Substitutions in a nanobody against a dinitrogenase cofactor biosynthesis protein

The nanobody covers a surface where a helix turns into a largely hydrophobic strand, flanked by loops and part of a second helix. This surface belongs to a bacterial dinitrogenase iron-molybdenum cofactor biosynthesis domain-containing protein. Nothing here is measured: every structure and every effect on binding is a model's prediction.

Target sequence: MKIAVTSQNRRNITEHAGKCRKFWIYDIEQNRISGRTLLELPIEQSFHQSPPQQAHPLDTVQVLIAGSMGPGLQQRLAAKGIIALVTAETDPDQAVAAYLQGTLSPRGVACTHDHGHDDAHPHAHDH

Starting nanobody: QVQLVESGGGLVQPGGSLRLSCVASGFISDILLSNWFRQAPGKEREFVAGVQKFNGNLYYADSVKGRFTVSRDDAKNTVYLQMNSLKPEDTGVYYCKRWLSLSPDSLWGQGTQVTVSS

Co-folded model of the target and the binder:
């Protein structure tokens, strides 16, 4: 079983899954994390840039976790049998562990945090 | 072992209604995504509608929006497809597919025939 987490800055779960090009791919064996690998997409293979009907590198995952995701992408993933989860959790390891324990909550009301997005990521132009 | 059984198909005139059911039986783990697909003769299987348990979101193919409604009854481990204003192009075998929260495996039903004809 594979779980993808959007992580444009490689540290946190990032927002805007459709524009994200960097994902932590978690390998799950017997309900436990057995490893993780960074997947980096070419710009033409971001969900925003890629046609919904074509094969996608993330078609092999069972779950996609993101900080935010548009309704069109959520439907695209659901139609392919990928469980789309939007969470306020910012730590990829904690989000995956919570999913496996059945304790991961849906994203609540949008937060107005003191935490700026300055450290989270610039918009990815380093593709 | 979990099994899926679709029911509620049949022959109906254009403009009619049918309600499909997909019941999961056997050992039940948490089911997070449930989709309806259909296949007309000589065509590929296509997505119709789906529901995600995590956030309650409902998804519809453009061809069925406003006519079909997907719903679930977790107490009965059942997902429904209410089909209204049926058209001849809705004819096909309707399949239920459901995904478990902690398994790479998914389950298909055997399908139920829907025929819309005058």
């Amino acid at each position: 079983m594979k779980i993808a987490v959007t992580s444009q800055n490689r540290r946190n779960i990032t927002e805007h899954a459709g524009k994200c090009r960097k994902f932590w791919i978690y390998d799950i064996e017997q309900n436990r994390i057995s490893g993780r690998t960074l997947l980096e997409l070419p710009i033409e293979q971001s969900f925003h840039q890629s046609p919904p009907q074509q094969a996608h590198p993330l078609d092999t995952v069972q779950v996609l976790i993101a900080g935010s995701m548009g309704p069109g992408l959520q439907q695209r993933l659901a139609a392919k049998g990928i469980i789309a989860l939007v969470t306020a959790e910012t730590d990829p390891d904690q989000a995956v562990a919570a999913y496996l324990q059945g304790t991961l909550s849906p994203r609540g009301v949008a937060c107005t945090h003191d935490h700026g997005h300055d450290d989270a990521h610039p918009h990815a132009h380093d593709h | 072992q979990v099994q899926l059984v679709e029911s509620g198909g049949g022959l109906v005139q254009p403009g009619g209604s049918l309600r499909l059911s997909c019941v999961a039986s056997g050992f039940i783990s948490d089911i997070l995504l449930s989709n309806w697909f259909r296949q007309a003769p000589g065509k590929e299987r296509e997505f119709v509608a789906g529901v995600q348990k995590f956030n309650g979101n409902l998804y519809y193919a453009d061809s069925v929006k406003g006519r079909f409604t997907v719903s679930r009854d977790d107490a009965k481990n059942t997902v429904y497809l209410q089909m209204n204003s049926l058209k001849p192009e809705d004819t096909g075998v309707y399949y239920c597919k459901r995904w478990l929260s902690l398994s790479p495996d998914s389950l298909w039903g055997q399908g139920t025939q829907v025929t819309v004809s005058s």

Numbering runs sequentially along each chain, not by an antibody scheme. All substitutions are in the binder, and each variant is built on and compared with the template, the best design so far.

1. What do L32I, F54W and Y59K do to affinity for the target? They lower predicted affinity sharply. In the template, binder L32 in CDR1 rests on target I83 and Y99. In CDR2, F54 covers target L85, L104, S105 and P106, while binder Y59 lies along the target helix. The variant cannot be placed reliably, so its contacts are unknown and no single substitution can be blamed.

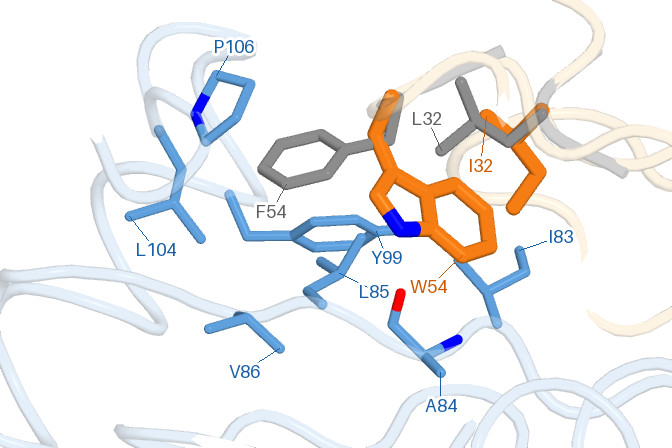
F54W and L32I, overlaid on the template's pose near target I83, L85, Y99 and P106, with old side chains gray, new ones orange and target residues blue. Throughout, dashed lines are the polar contacts of just the one model drawn; some don't hold up in repeat predictions, and the text doesn't count them.

2. Are L32F, Y59H and S103P harmful or helpful to the complex? Very harmful, the model predicts, and no trustworthy pose emerges. Binder S103 in CDR3 only grazes target M1 and Q62, but proline restricts a backbone even where contacts are sparse. That restriction, extra bulk at position 32 or the smaller, more polar ring at 59 could each contribute.

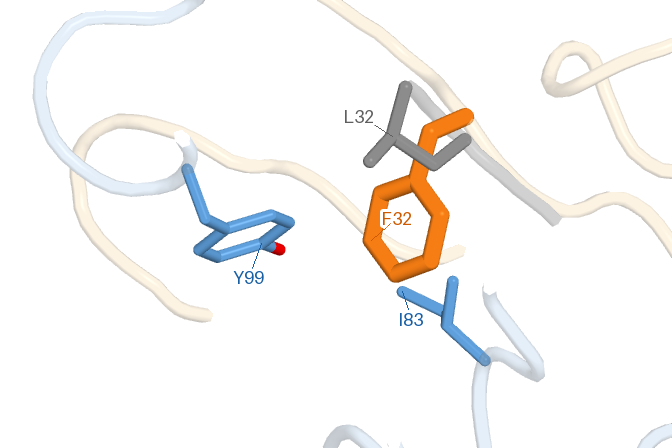
L32F, overlaid on the template's pose beside target I83 and Y99.

3. Would P104K help or hurt the interaction? It is predicted to hurt. Binder P104 sits against target M1 and Q62, whereas lysine finds no lasting partner. Binder L32 also leaves target Y99, and binder W99 and S101 lose their hydrogen bonds to target G81 and Y99. These wider losses suggest that proline's rigid ring helps hold CDR3 in shape.

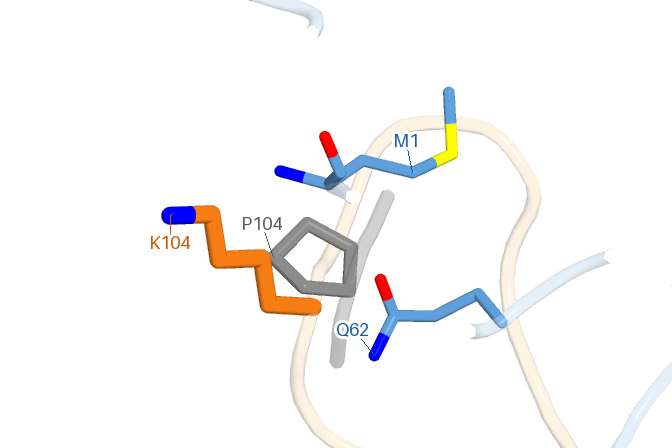
P104K beside target M1 and Q62.

4. Do S101V, L102F and S103M leave binding better or worse than the template's? Far worse, by prediction. The backbone of binder S101 hydrogen-bonds to target Y99, and binder L102 touches target N31 and L100, but none of the three replacements keeps a stable contact. Binder W99 also loses its bond to target G81. New CDR2 contacts with target I83 and P106 do not compensate; perhaps the bulkier CDR3 cannot settle.

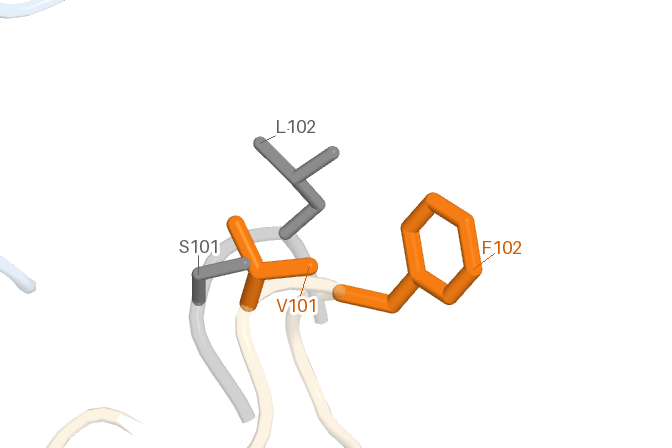
L102F and S101V, with the template overlaid on the new pose and no target residue near enough to draw.

5. What does Y59V do to affinity? It greatly lowers the computed affinity. Binder Y59 spreads across Q74, Q75 and A78 of the target helix, and with valine there is no dependable pose. A short, branched side chain probably cannot cover what the broad ring does. As the only substitution here, it makes position 59 a suspect in variants 1 and 2 as well.

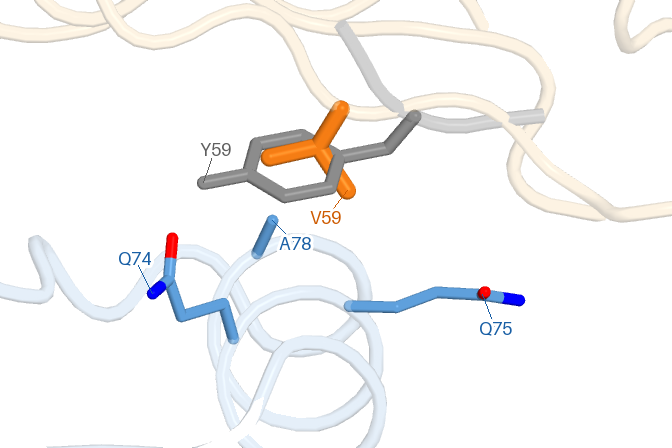
Y59V beside target Q74, Q75 and A78.

6. Are L33N, N35I and S101M harmful or helpful? Severely harmful in the model, which finds no convincing placement. In the template, binder L33 nestles against target A78, G81 and I83, and binder N35 hydrogen-bonds to the backbone of target A78. Making the first polar and the second nonpolar plausibly spoils both interactions, though the three effects cannot be separated.

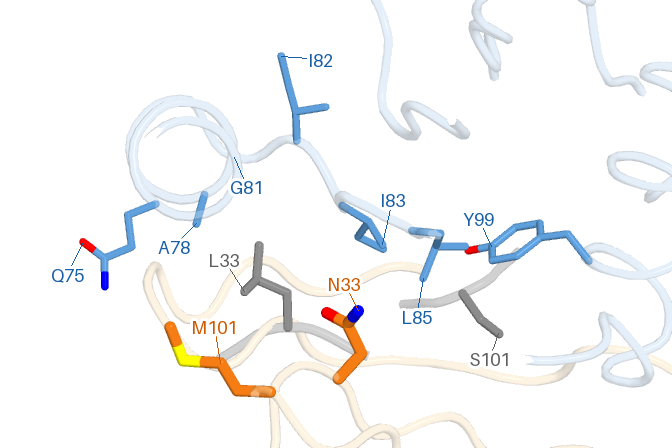
L33N and S101M with target A78, G81, I83 and Y99.

7. Would P104S help or hurt? It hurts predicted binding. Serine keeps proline's contact with target Q62 but loses M1. Binder Q52 gains target I83, while binder L32, F54 and W99 give up interactions with target Y99, S105 and G81, respectively. A small replacement thus falls short as a long one does, consistent with a shaping role for proline.

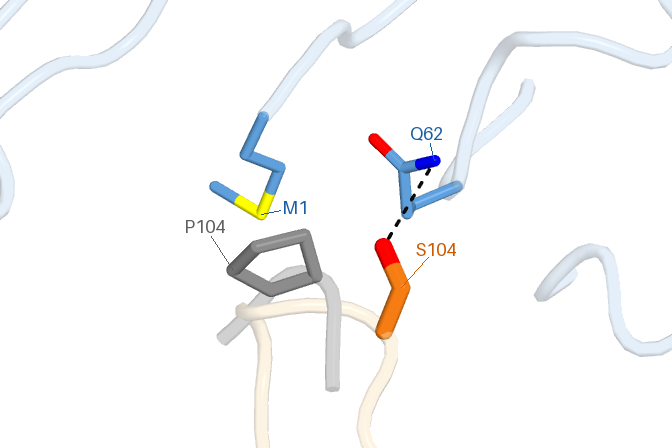
P104S beside target M1 and Q62.

8. Does N55D leave the nanobody binding better or worse? Better, the model predicts. Binder N55 in CDR2 only brushes target Q74 and A84, whereas aspartate settles against target P106. The substitution adds negative charge at nearly constant size, but no salt bridge appears, so a small shift of the loop may be responsible. N55D joins the template.

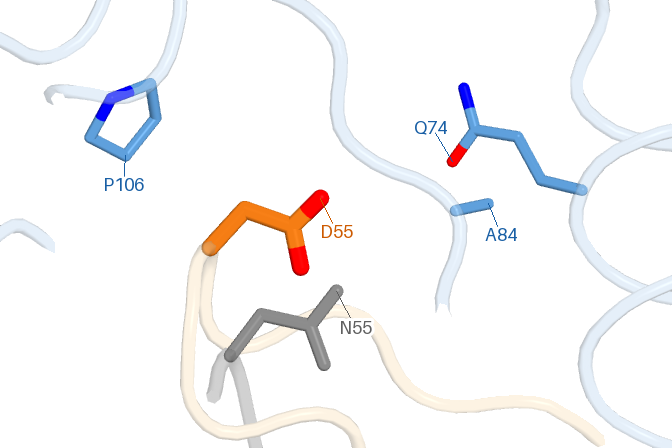
N55D with target Q74, A84 and P106.

9. What does Q52N do to affinity? It raises predicted affinity. Both amides hydrogen-bond to the backbone of A84 in the target strand, so the contacts alone do not explain the gain. Asparagine is one methylene shorter and may fit the gap more easily. The template now carries Q52N and N55D.

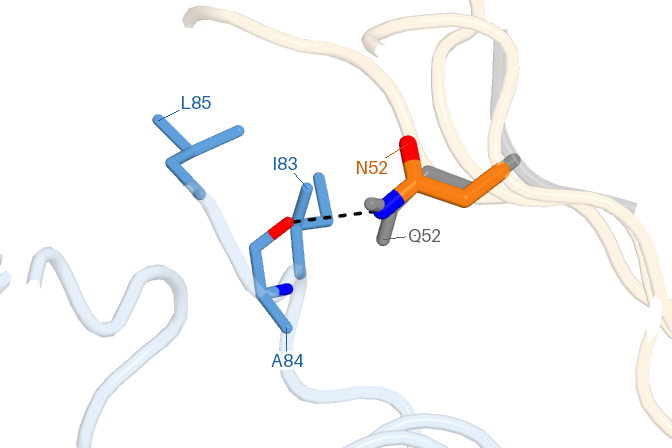
Q52N against target I83, A84 and L85.

10. Are F54Y, S101M and P104Q harmful or helpful to the complex? Harmful, according to the model. Binder Y54 keeps phenylalanine's contacts and adds a hydrogen bond to the backbone of target S105. Binder M101 keeps the backbone bond to target Y99 and also leans on that residue, while binder Q104 reaches target M1 as well as Q62. These added contacts do not explain the decline; losing proline is a plausible cause, given variants 3 and 7.

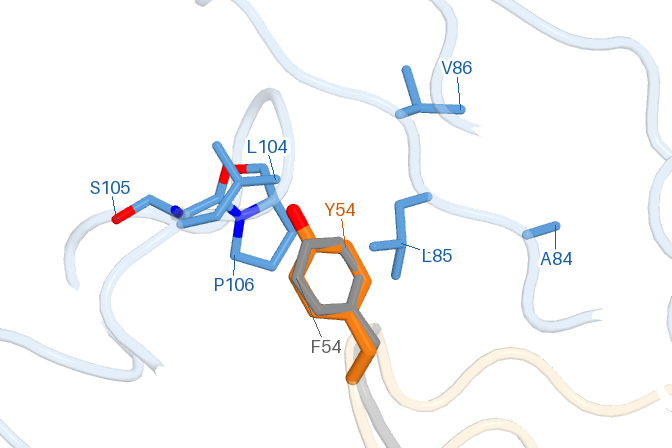
F54Y with target L85, L104, S105 and P106.

11. Would L32M, W99R and S101A help or hurt? They are predicted to help. In this template, binder W99 only rests on target G81; arginine, long and rich in donors, hydrogen-bonds to that residue's backbone and also reaches target Q62 and I83. Binder M32 keeps target I83 but leaves Y99. Binder A101 retains the bond to target Y99, which needs only its backbone. Elsewhere, binder L33 loses target I83, and binder P104 shifts from target Q62 to M1. All three substitutions enter the template, with none individually credited.

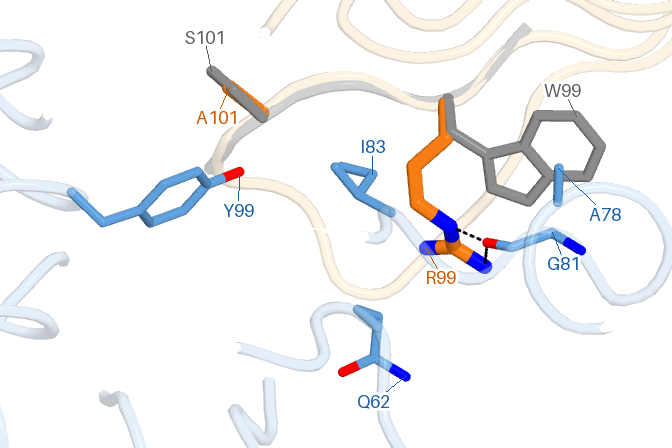
W99R and S101A with target Q62, G81, I83 and Y99.

12. Do F54V, L102V and S103G leave binding better or worse? Worse, as computed. Binder V54 keeps target L85 and P106 but no longer reaches L104 or S105. Binder V102 loses target L100, binder P104 loses target M1, and position 103 stays marginal. The missing aromatic ring and glycine's flexibility are both possible causes.

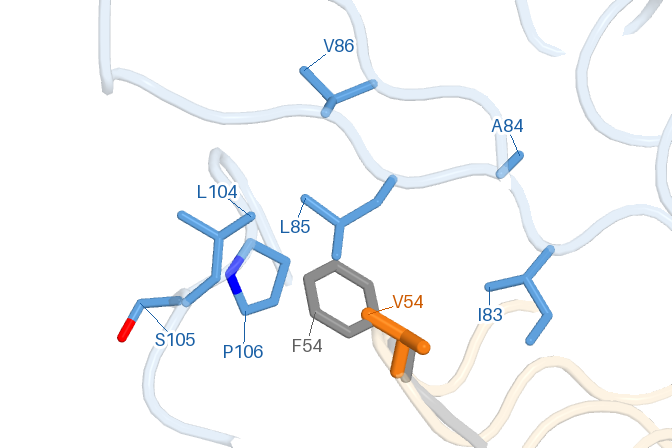
F54V with target L85, L104, S105 and P106.

13. What does N52L do to affinity? Nothing meaningful; predicted affinity holds steady. Leucine trades the hydrogen bond to target A84 for nonpolar contact with target L85, so that bond appears replaceable. Leucine and asparagine have similar shapes and are shorter than glutamine, suggesting that fit matters more than polarity here. The template keeps N52.

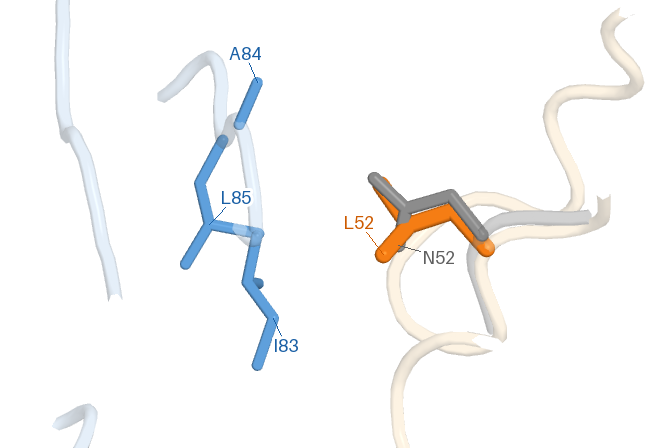
N52L against target I83, A84 and L85.

14. Is L102H harmful or helpful? Neither; it is roughly neutral in the model. Binder L102 touches target L100, and histidine adds contact with target Y99 and a hydrogen bond to target N31. The cost of stripping water from a polar ring may offset those additions. The template keeps L102.

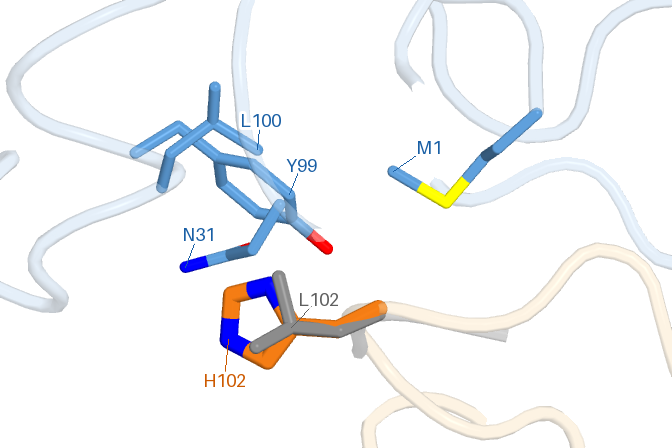
L102H with target M1, N31, Y99 and L100.

15. Would M32E, N52E and F54Y help or hurt? They hurt the modelled interaction. Binder E32 still meets target I83, but binder E52 loses the bond to target A84 and scarcely reaches the strand. Binder Y54 again bonds to the backbone of target S105. The glutamates are reasonable suspects, since carboxylates suit hydrophobic surfaces poorly and cannot donate hydrogen bonds to backbone carbonyls, but neither is tested alone.

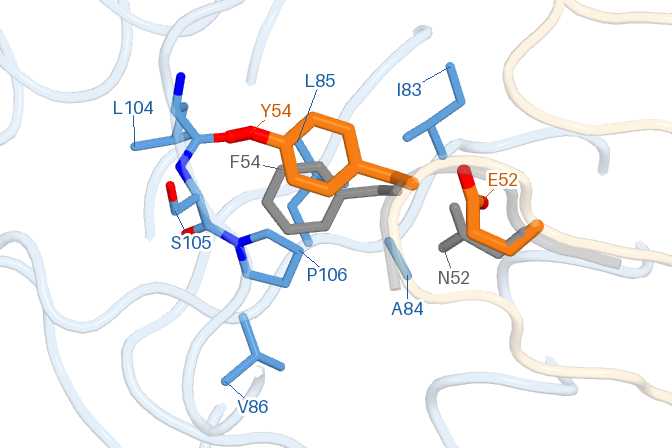
F54Y and N52E with target I83, A84, L85 and S105.

16. Does R99S leave binding better or worse? Neither; predicted binding looks about equal. Serine gives up arginine's hydrogen bond and its contacts with target Q62 and I83, merely skimming G81. Meanwhile, binder L33, D55 and P104 pick up target I83, P106 and Q62, respectively, perhaps compensating. This cautions against crediting arginine's contacts for variant 11. The template keeps R99.

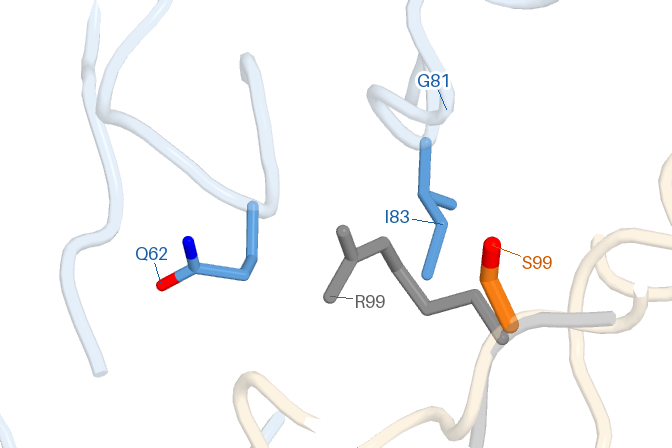
R99S with target Q62, G81 and I83.

17. What does L102V do to affinity? Predicted affinity is essentially unchanged, and the template stays. Valine keeps leucine's contact with target L100 and adds target M1, while binder R99 loses its packing against target G81. The decline in variant 12 therefore more likely comes from F54V, S103G or the combination.

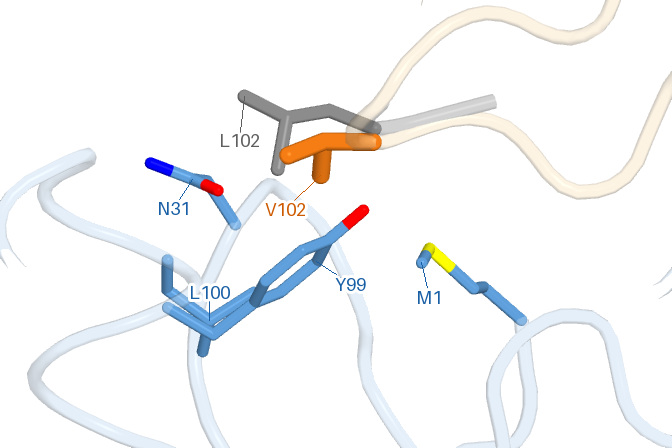
L102V with target M1, N31, Y99 and L100.

The best design is variant 11, which carries L32M, Q52N, N55D, W99R and S101A. It is predicted to bind far better than the starting nanobody, and its interface is modelled with confidence.

Final sequence: QVQLVESGGGLVQPGGSLRLSCVASGFISDIMLSNWFRQAPGKEREFVAGVNKFDGNLYYADSVKGRFTVSRDDAKNTVYLQMNSLKPEDTGVYYCKRRLALSPDSLWGQGTQVTVSS

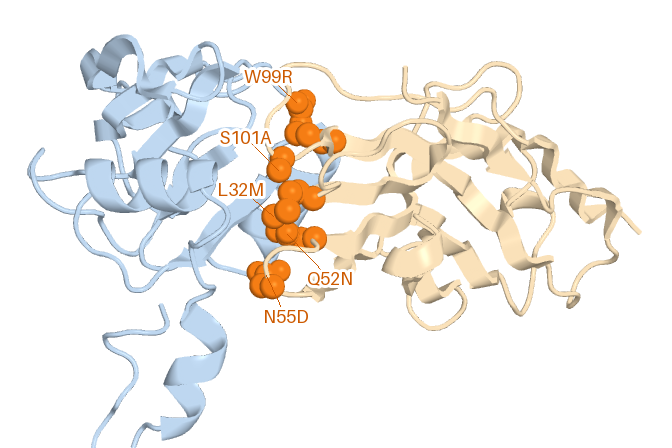
The final complex, with the target pale blue, the binder pale orange and side chains that differ from the start as orange spheres.

Against the target helix, the predictions favor tyrosine at binder position 59, covering target Q74, Q75 and A78. Binder L33 and F47 supply nonpolar packing nearby, while binder N35, N57 and the backbone of Y60 supply hydrogen bonds. Along the target strand and the loop around its P106, they favor asparagine or leucine at binder position 52 and aspartate at 55. Phenylalanine at 54 and methionine at 32 also appear suitable, though that evidence comes only from combined substitutions.

In CDR3, the predictions favor proline at 104 and accommodate a small residue at 101, whose backbone bonds to target Y99. Binder position 99 accepts arginine or serine, and 102 accepts leucine, valine or histidine. They argue against replacing binder Y59 or P104 and, less certainly, against shrinking 54, placing glutamates at 32 and 52, reversing the polarity of 33 and 35, or enlarging 101 through 103 together.